# Redesigning a nanobody against a Thermus putative sensory transduction regulator

Our target was a putative sensory transduction regulator from Thermus, possibly a single domain of it: MTETWIQPLTREHVREILEGLDLKVLTDPDGDPMVILADERVKALAFAAFAVSPGQVLSYIAQVQGAPDWPEEEALRRVNAWNAERRWPRAFLRKGRIHLDYHWDLEEGIHPALLRSLLFNALAGTVHFLLWLEGLEA

The binder began as this nanobody, numbered sequentially rather than by an antibody scheme: QVQLVESGGGLVQAGGSLRLSCAASGSTSGIFLMGWYRQAPGKQRDFLAVISTRGDTNYADSVKGRFTISRDNAKNTAYLQMNSLKVEDTAVYYCAAFEIKRSDNDYWGQGTQVTVSS

Co-folded model of the target and the binder:
């Protein structure tokens, strides 16, 4: 079985991978594939989408729903701690909500195996973040 | 802005059914997801279900098979059909709406009480 280099990347490539992971894939208002990430051990969840820009940047974008109701200073300190100790995804606070993101410049294309790894890492890292946020993992 | 108004809550015997409604009004054109959460006394708010403008749905495992979310886009209204109710389903049920990605706006209703008696 031979896998072909992907150039240009499309949202359909991403959708197919997500569906292959047995995730329920929604379509967001921009037409981008979106998933809801949750874990039964925690109340927080993430609404997460993958977008491909005209410049071939693959963007993972997630917003956290149901995070603990911390004061802004505490929330900032926590997202900073995550970023200092983890490689992906990036966490940040905007207008009182925790967001996660991760972006890849794919102008030169990508091998399908690497694309699967990037998508899995973003998704798994987000679930890890949700567990970490509630003190269930380091 | 957007206002959400829940209705249809009340007292029901275990094994019974209720249908909740959530009507959205105001600047509703940006709403992508509508959903339902619940909160029992002394507990955090729990996710139950969401539905997109296209009708895509996602459910918490705890309610799959018993609860069904639906949506009438023309009326800007979401519904939660709750069947086979258990005493453990007793909670305040909240409607939510989300604009996703382009805005950080979340909208919440004031909640409707559902009480399941044995």
């Amino acid at each position: 079985m031979t896998e072909t280099w992907i150039q240009p990347l499309t949202r359909e490539h991403v959708r197919e991978i997500l569906e292959g992971l047995d995730l329920k894939v929604l379509t967001d208002p921009d037409g981008d594939p979106m998933v809801i990430l949750a874990d039964e051990r925690v109340k927080a969840l993430a609404f997460a989408a993958f977008a491909v820009s005209p410049g071939q940047v693959l963007s993972y974008i997630a917003q956290v729903q149901g995070a603990p109701d911390w004061p802004e200073e505490e929330a900032l300190r926590r997202v900073n701690a995550w970023n200092a100790e983890r490689r992906w995804p990036r966490a940040f606070l905007r207008k009182g909500r925790i967001h996660l993101d991760y972006h890849w410049d794919l102008e030169e294309g990508i091998h399908p195996a690497l694309l699967r790894s990037l998508l899995f890492n973003a998704l798994a890292g987000t679930v890890h973040f949700l567990l970490w946020l509630e003190g269930l993992e380091a | 802005q957007v206002q959400l108004v829940e209705s249809g809550g009340g007292l029901v015997q275990a094994g019974g059914s209720l249908r909740l409604s959530c009507a959205a009004s105001g600047s509703t054109s940006g709403i992508f997801l509508m959903g339902w959460y619940r909160q029992a006394p002394g507990k955090q708010r729990d996710f139950l279900a969401v539905i997109s403008t296209r009708g895509d749905t996602n459910y918490a495992d705890s309610v799959k098979g018993r609860f069904t979310i639906s949506r009438d886009n023309a009326k800007n209204t979401a519904y939660l059909q709750m069947n086979s109710l258990k005493v453990e389903d007793t909670a305040v049920y909240y409607c939510a709406a989300f604009e996703i990605k382009r805005s950080d706006n979340d909208y919440w209703g004031q909640g409707t009480q559902v009480t399941v008696s044995s």

All structures and effects here came from computing and comparing predicted complexes, and none was measured.

## Thr57Asp

Basically, Thr57Asp pushed predicted binding upward. In the binder's CDR2, Thr57 had used its backbone to hydrogen-bond with target Lys24. Aspartate kept that bond and added a salt bridge to the same lysine, so the gain plausibly came from pairing opposite charges. Elsewhere, binder Ile100 picked up target Pro29, while binder Phe32 let go of target Thr27. This variant became the reference, the design on which the next replacement was made and against which it was judged.

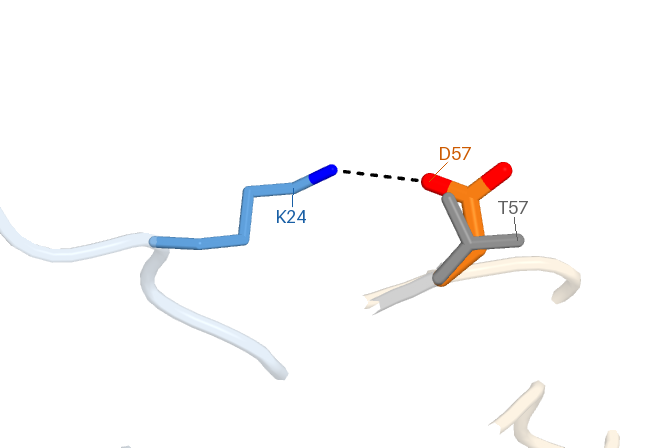
Thr57Asp beside target Lys24, with the old side chain in gray, the new one in orange and the target in blue. Each close-up shows one of several predicted models, with close polar atoms joined by dashes; the discussion ignores those that don't recur across predictions.

## Asn105Ser

Asn105Ser in the binder was expected to lower affinity for the target. This CDR3 residue only grazed target Arg97, as either asparagine or serine, so its own contacts did not explain the drop. Nearby, binder Ile100 lost target Pro29 and binder Lys101 lost a backbone hydrogen bond to target Gln63, although binder Phe32 gained some packing. Perhaps the asparagine helped shape the loop. It stayed in the reference.

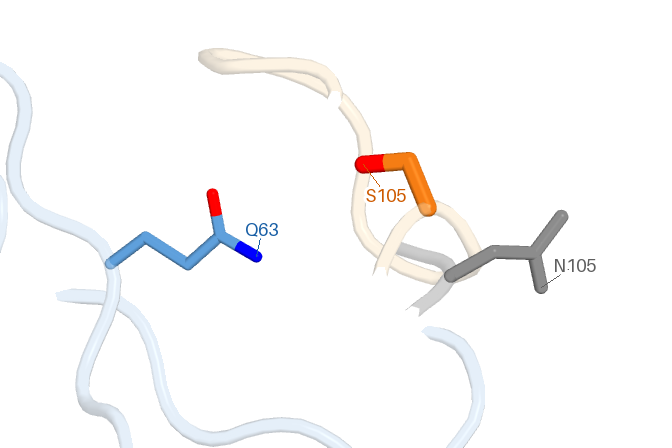
Asn105Ser, shown with target Gln63.

## Asp106Glu

After Asp106Glu, the modelled affinity for the target was higher. Aspartate at this CDR3 position already formed a salt bridge with target Arg97. Glutamate, with the same charge and one more methylene, kept the bridge and also lay against the arginine.

Its neighbors gained too: binder Asp104 formed its own salt bridge to Arg97, and binder Glu99 made a backbone hydrogen bond to target Gln63. The extra reach may have let the loop settle more closely onto the target's strands. The replacement joined Thr57Asp in the reference.

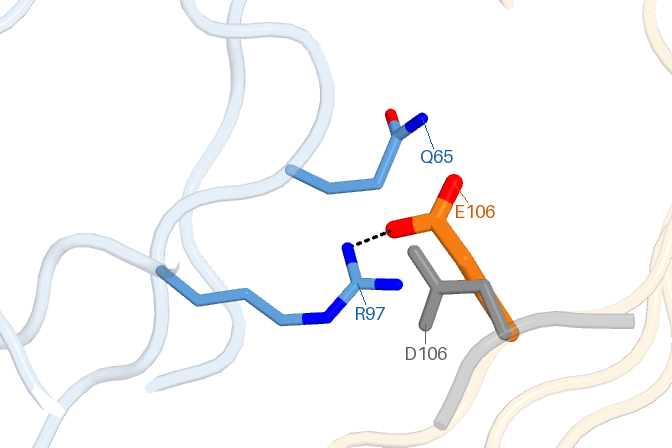
Asp106Glu with target Gln65 and Arg97.

## Leu33Ile

Basically, Leu33Ile pushed computed binding sharply downward. Leu33, in CDR1, had rested against the target's Phe47, an aromatic residue on a strand. Isoleucine touched target Met34 instead, and the binder's framework Tyr37 lost its hydrogen bond to target Gln65. Now, these side chains are isomers, but isoleucine branches closer to the backbone. That suggested the site needed a particular shape as well as a hydrophobic group. The reference kept leucine.

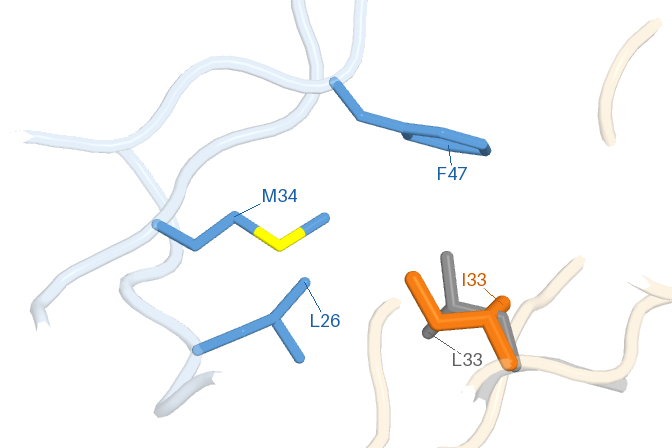
Leu33Ile among target Leu26, Met34 and Phe47.

## Phe98Leu

Phe98Leu in the binder was expected to lower affinity by a wide margin. The CDR3 ring had spanned target Phe47 and Gln65, whereas leucine reached only Phe47. The backbone bond from binder Glu99 to target Gln63 also went, as did packing of binder Val50 on target Ile36 and binder Asp104 on target Arg97. CDR1 gained contacts with target Thr27 and Met34, but these apparently could not stand in for a broad, flat ring. The variant was set aside.

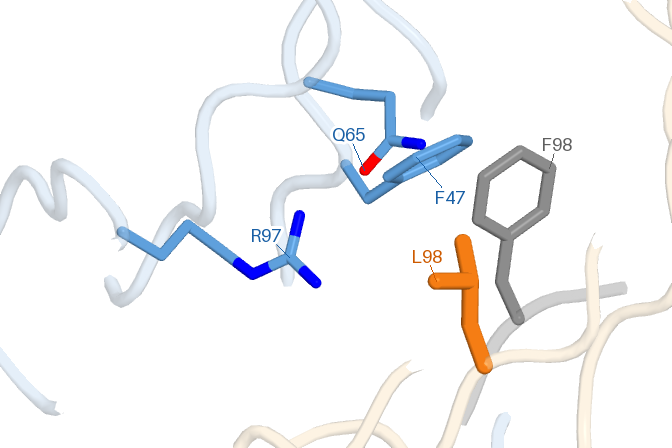
Phe98Leu with target Phe47, Gln65 and Arg97.

## Leu33Phe

After Leu33Phe, the predicted affinity was far lower. Here the contacts alone would have misled us, because the new CDR1 ring kept target Phe47 and added target Leu26 and Met34.

Around it, though, the interface rearranged. Binder Val50 traded target Ile36 for target Phe47, and binder Asp46 gained a salt bridge to target Lys43, while binder Lys101 and Asp104 lost their packing against target Asp28 and Arg97, respectively. One reading was that the bulkier ring disturbed the surrounding fit. Leucine, having outperformed both its isomer and a larger residue, stayed.

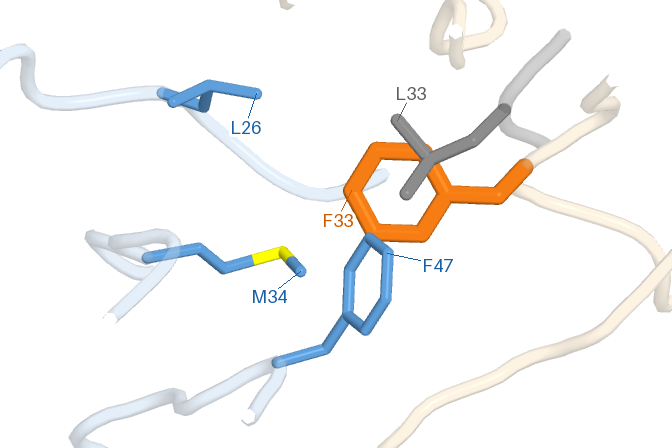
Leu33Phe among target Leu26, Met34 and Phe47.

## Phe32Lys

Phe32Lys drove predicted binding steeply downward. In the reference, this CDR1 ring lay against target Asp28 and Pro29. You might have thought a lysine would suit that acidic neighborhood, but the variant could not be placed reliably on the target, leaving no new contacts to interpret. Loss of the ring's packing was a possible cause, though only a guess. Phe32 was retained.

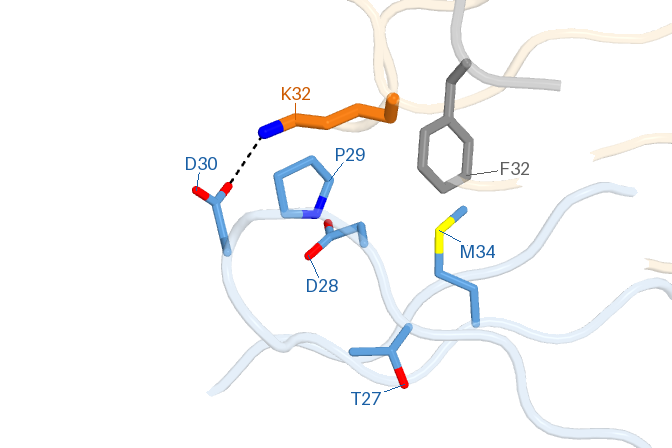
Phe32Lys with target Thr27, Asp28, Pro29, Asp30 and Met34.

## Glu106Tyr

Glu106Tyr in the binder was expected to weaken affinity greatly. Tyrosine still leaned on target Arg97 and made a hydrogen bond to target Gln65, but a neutral side chain could not keep the salt bridge. Among other shifts, binder Leu33 moved from target Phe47 to Met34, and binder Phe98 came away from target Gln65. Both the missing charge and the added bulk probably contributed. Glutamate remained in the reference.

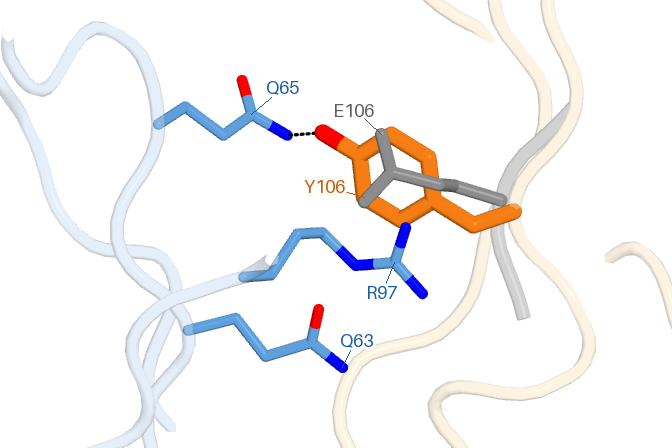
Glu106Tyr with target Gln63, Gln65 and Arg97, the old binder superimposed on the new pose.

## Asn58Phe

After Asn58Phe, the computed affinity for the target was higher. This CDR2 position sat against target Ile36 both before and after, so what changed was the chemistry of the contact. A polar amide offers little to an isoleucine, while a phenyl ring can cover it with nonpolar surface, and that likely explained the gain. Binder Val50 gave up its own contact with Ile36, and framework Asp46 gained a salt bridge to target Lys43. The reference now carried Thr57Asp/Asn58Phe/Asp106Glu.

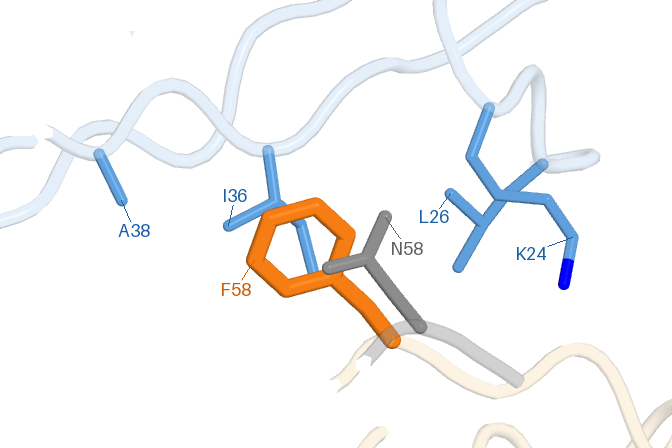
Asn58Phe with target Lys24, Leu26, Ile36 and Ala38.

## Arg54Ser

Basically, Arg54Ser moved predicted binding almost nowhere. The CDR2 arginine had rested on target Thr27, and serine found no lasting partner, while binder Phe32 picked up target Met34. Either the arginine's contact was worth little or the new packing made up for it. With no clear benefit, the replacement was not carried forward.

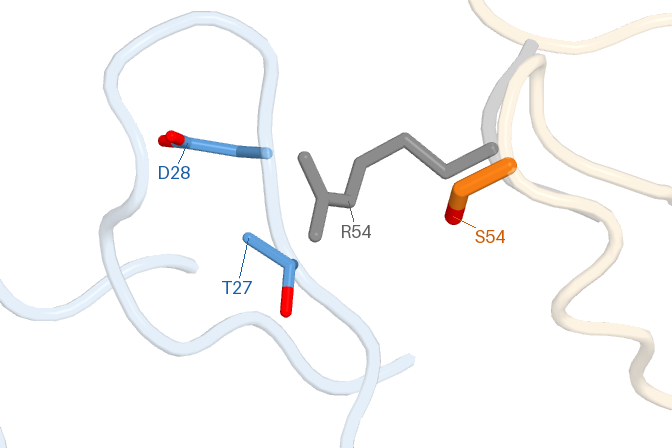
Arg54Ser near target Thr27 and Asp28.

## Asp56Ile

Asp56Ile in the binder was expected to lower affinity severely. Asp56, also in CDR2, had lain against target Leu26 while hydrogen-bonding to the backbone of target Thr27. Isoleucine touched target Lys24 and Leu26, and binder Phe32 gained packing nearby, though binder Asp104 lost its packing on target Arg97. A hydrocarbon side chain cannot accept a hydrogen bond, and that bond may have been what held CDR2 in register with the target strand. The reference was unchanged.

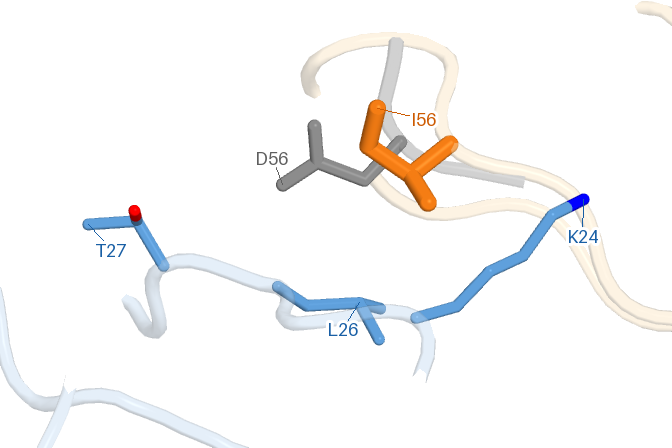
Asp56Ile beside target Lys24, Leu26 and Thr27.

## Lys101Thr

After Lys101Thr, the modelled affinity was lower. This CDR3 lysine had reached into an acidic cluster, forming salt bridges with target Asp28, Asp30 and Asp32, while its backbone bonded to target Gln63. Threonine managed only a hydrogen bond to Asp28 and contact with target Pro29. Next door, binder Glu99 and Ile100 lost their holds on Gln63 and Pro29. A short, neutral side chain seemed a poor match for so much negative charge, and lysine stayed.

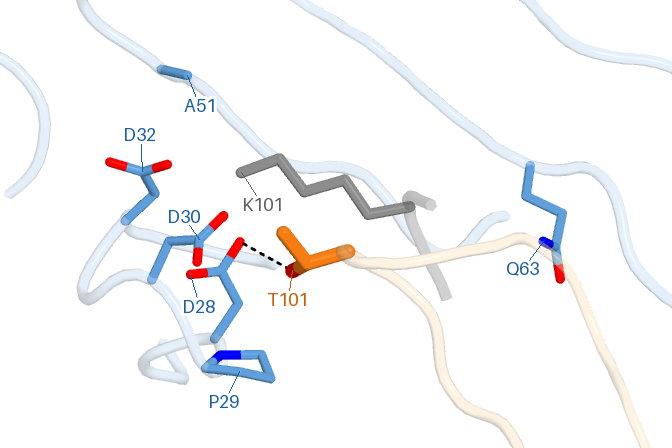
Lys101Thr with target Asp28, Pro29, Asp30, Asp32 and Gln63.

## Asp56Phe

Basically, Asp56Phe pushed computed binding a long way down. Like isoleucine, the ring lay on target Lys24 and Leu26 and gave up the hydrogen bond to the backbone of target Thr27. Binder Phe32 and Lys101 gained contacts, while binder Asp104 lost packing against target Arg97 and His99. Two differently shaped hydrophobic residues had now fared alike, which strengthened the case for that hydrogen bond. The reference kept Asp56.

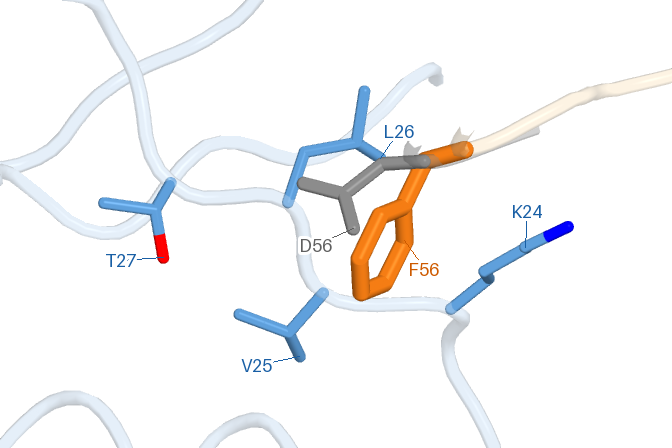
Asp56Phe beside target Lys24, Val25, Leu26 and Thr27.

## Asp104Leu

Asp104Leu in the binder was expected to reduce affinity for the target. The CDR3 aspartate had nestled against target Arg97 and His99, with a salt bridge to the arginine and a hydrogen bond to the histidine. Leucine preserved the position's backbone bond to Arg97 and still touched His99, but lost the polar side-chain interactions and the packing on Arg97. Since contacts elsewhere held steady, the missing carboxylate was the likeliest cause. This variant was dropped.

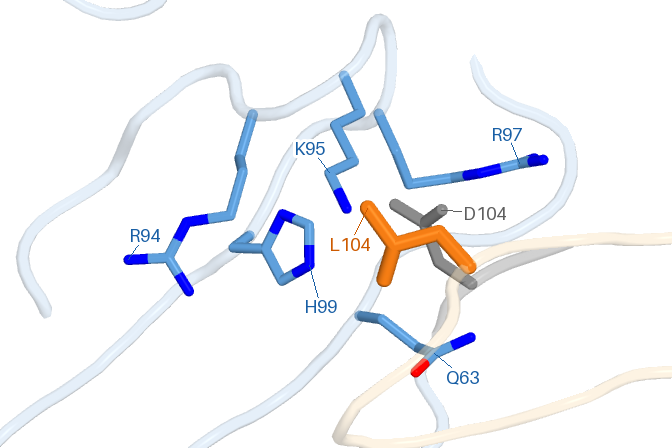
Asp104Leu with target Gln63, Arg94, Lys95, Arg97 and His99.

## Phe98Val

After Phe98Val, the predicted affinity was much lower. Valine, like leucine before it, held on to target Phe47 but fell short of target Gln65. Binder Tyr37 also lost its packing on Gln65, and CDR3 loosened at target Pro29 and Arg97, despite new contacts with target Met34 and Gln63. Both smaller aliphatic residues thus pointed to a need for the ring's full span, and Phe98 remained.

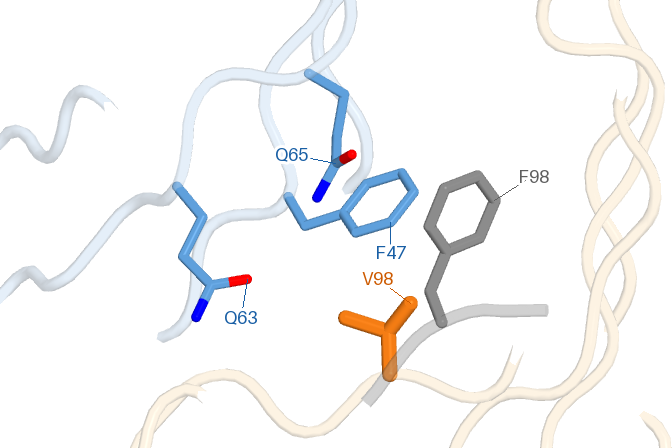
Phe98Val with target Phe47, Gln63 and Gln65.

## Asp57Trp

Asp57Trp left modelled binding basically where it was. The salt bridge and backbone hydrogen bond to target Lys24 disappeared, but both the tryptophan and binder Phe58 now lay against that lysine. Remember that lysine has a long hydrocarbon stem beneath its charged tip. Packing against it apparently paid about as well as pairing with its charge. The reference kept aspartate.

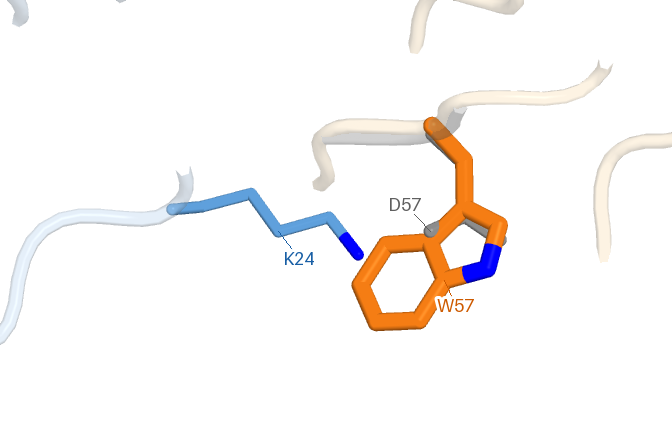
Asp57Trp beside target Lys24.

## Lys101Arg

Lys101Arg in the binder was expected to leave affinity roughly intact. Arginine preserved the salt bridges to target Asp28, Asp30 and Asp32, although it lacked lysine's packing and the backbone bond to target Gln63. Set beside the threonine variant, this suggested that a positive charge on a long side chain mattered most here. The replacement was not adopted.

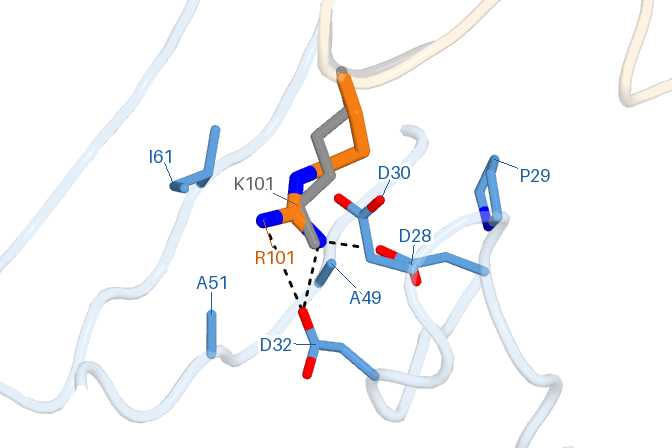
Lys101Arg with target Asp28, Pro29, Asp30 and Asp32.

## Thr57Asp/Asn58Phe/Asp106Glu

The best design overall combined Thr57Asp/Asn58Phe/Asp106Glu. It was predicted to bind far better than the starting nanobody, and its interface was modelled with confidence.

Its sequence was: QVQLVESGGGLVQAGGSLRLSCAASGSTSGIFLMGWYRQAPGKQRDFLAVISTRGDDFYADSVKGRFTISRDNAKNTAYLQMNSLKVEDTAVYYCAAFEIKRSDNEYWGQGTQVTVSS

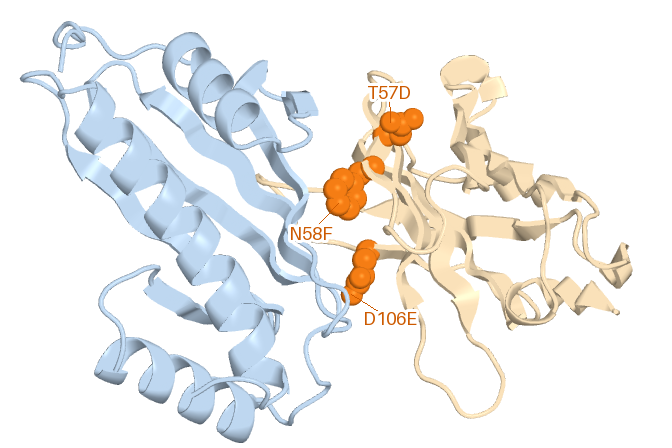
The whole final complex, with the target in pale blue, the binder in pale orange and the Thr57Asp/Asn58Phe/Asp106Glu side chains as orange spheres.

So what did this target want from a binder? The predictions favored closely fitted hydrophobic residues: leucine at binder position 33 against target Phe47, and phenylalanines at 98 across target Phe47 and Gln65, at 32 on target Asp28 and Pro29, and at 58 over target Ile36.

Around these, they favored matched polar chemistry. That meant aspartate at binder position 56 for the backbone of target Thr27, lysine or arginine at 101 for the target's acidic cluster, and acids at 104 and 106 facing target Arg97, with glutamate preferred at 106. There was more freedom at binder position 57, where aspartate and tryptophan served target Lys24 about equally, and at 54, which tolerated serine.

The predictions argued most strongly against reshaping binder Leu33, shrinking Phe98, putting lysine at 32 or tyrosine at 106, and making position 56 hydrophobic. They also disfavored removing the charge at 101 or 104, and even serine at 105, which hardly met the target. Added hydrophobic surface was favored where it faced a nonpolar partner, but never improved on an existing hydrogen bond or salt bridge.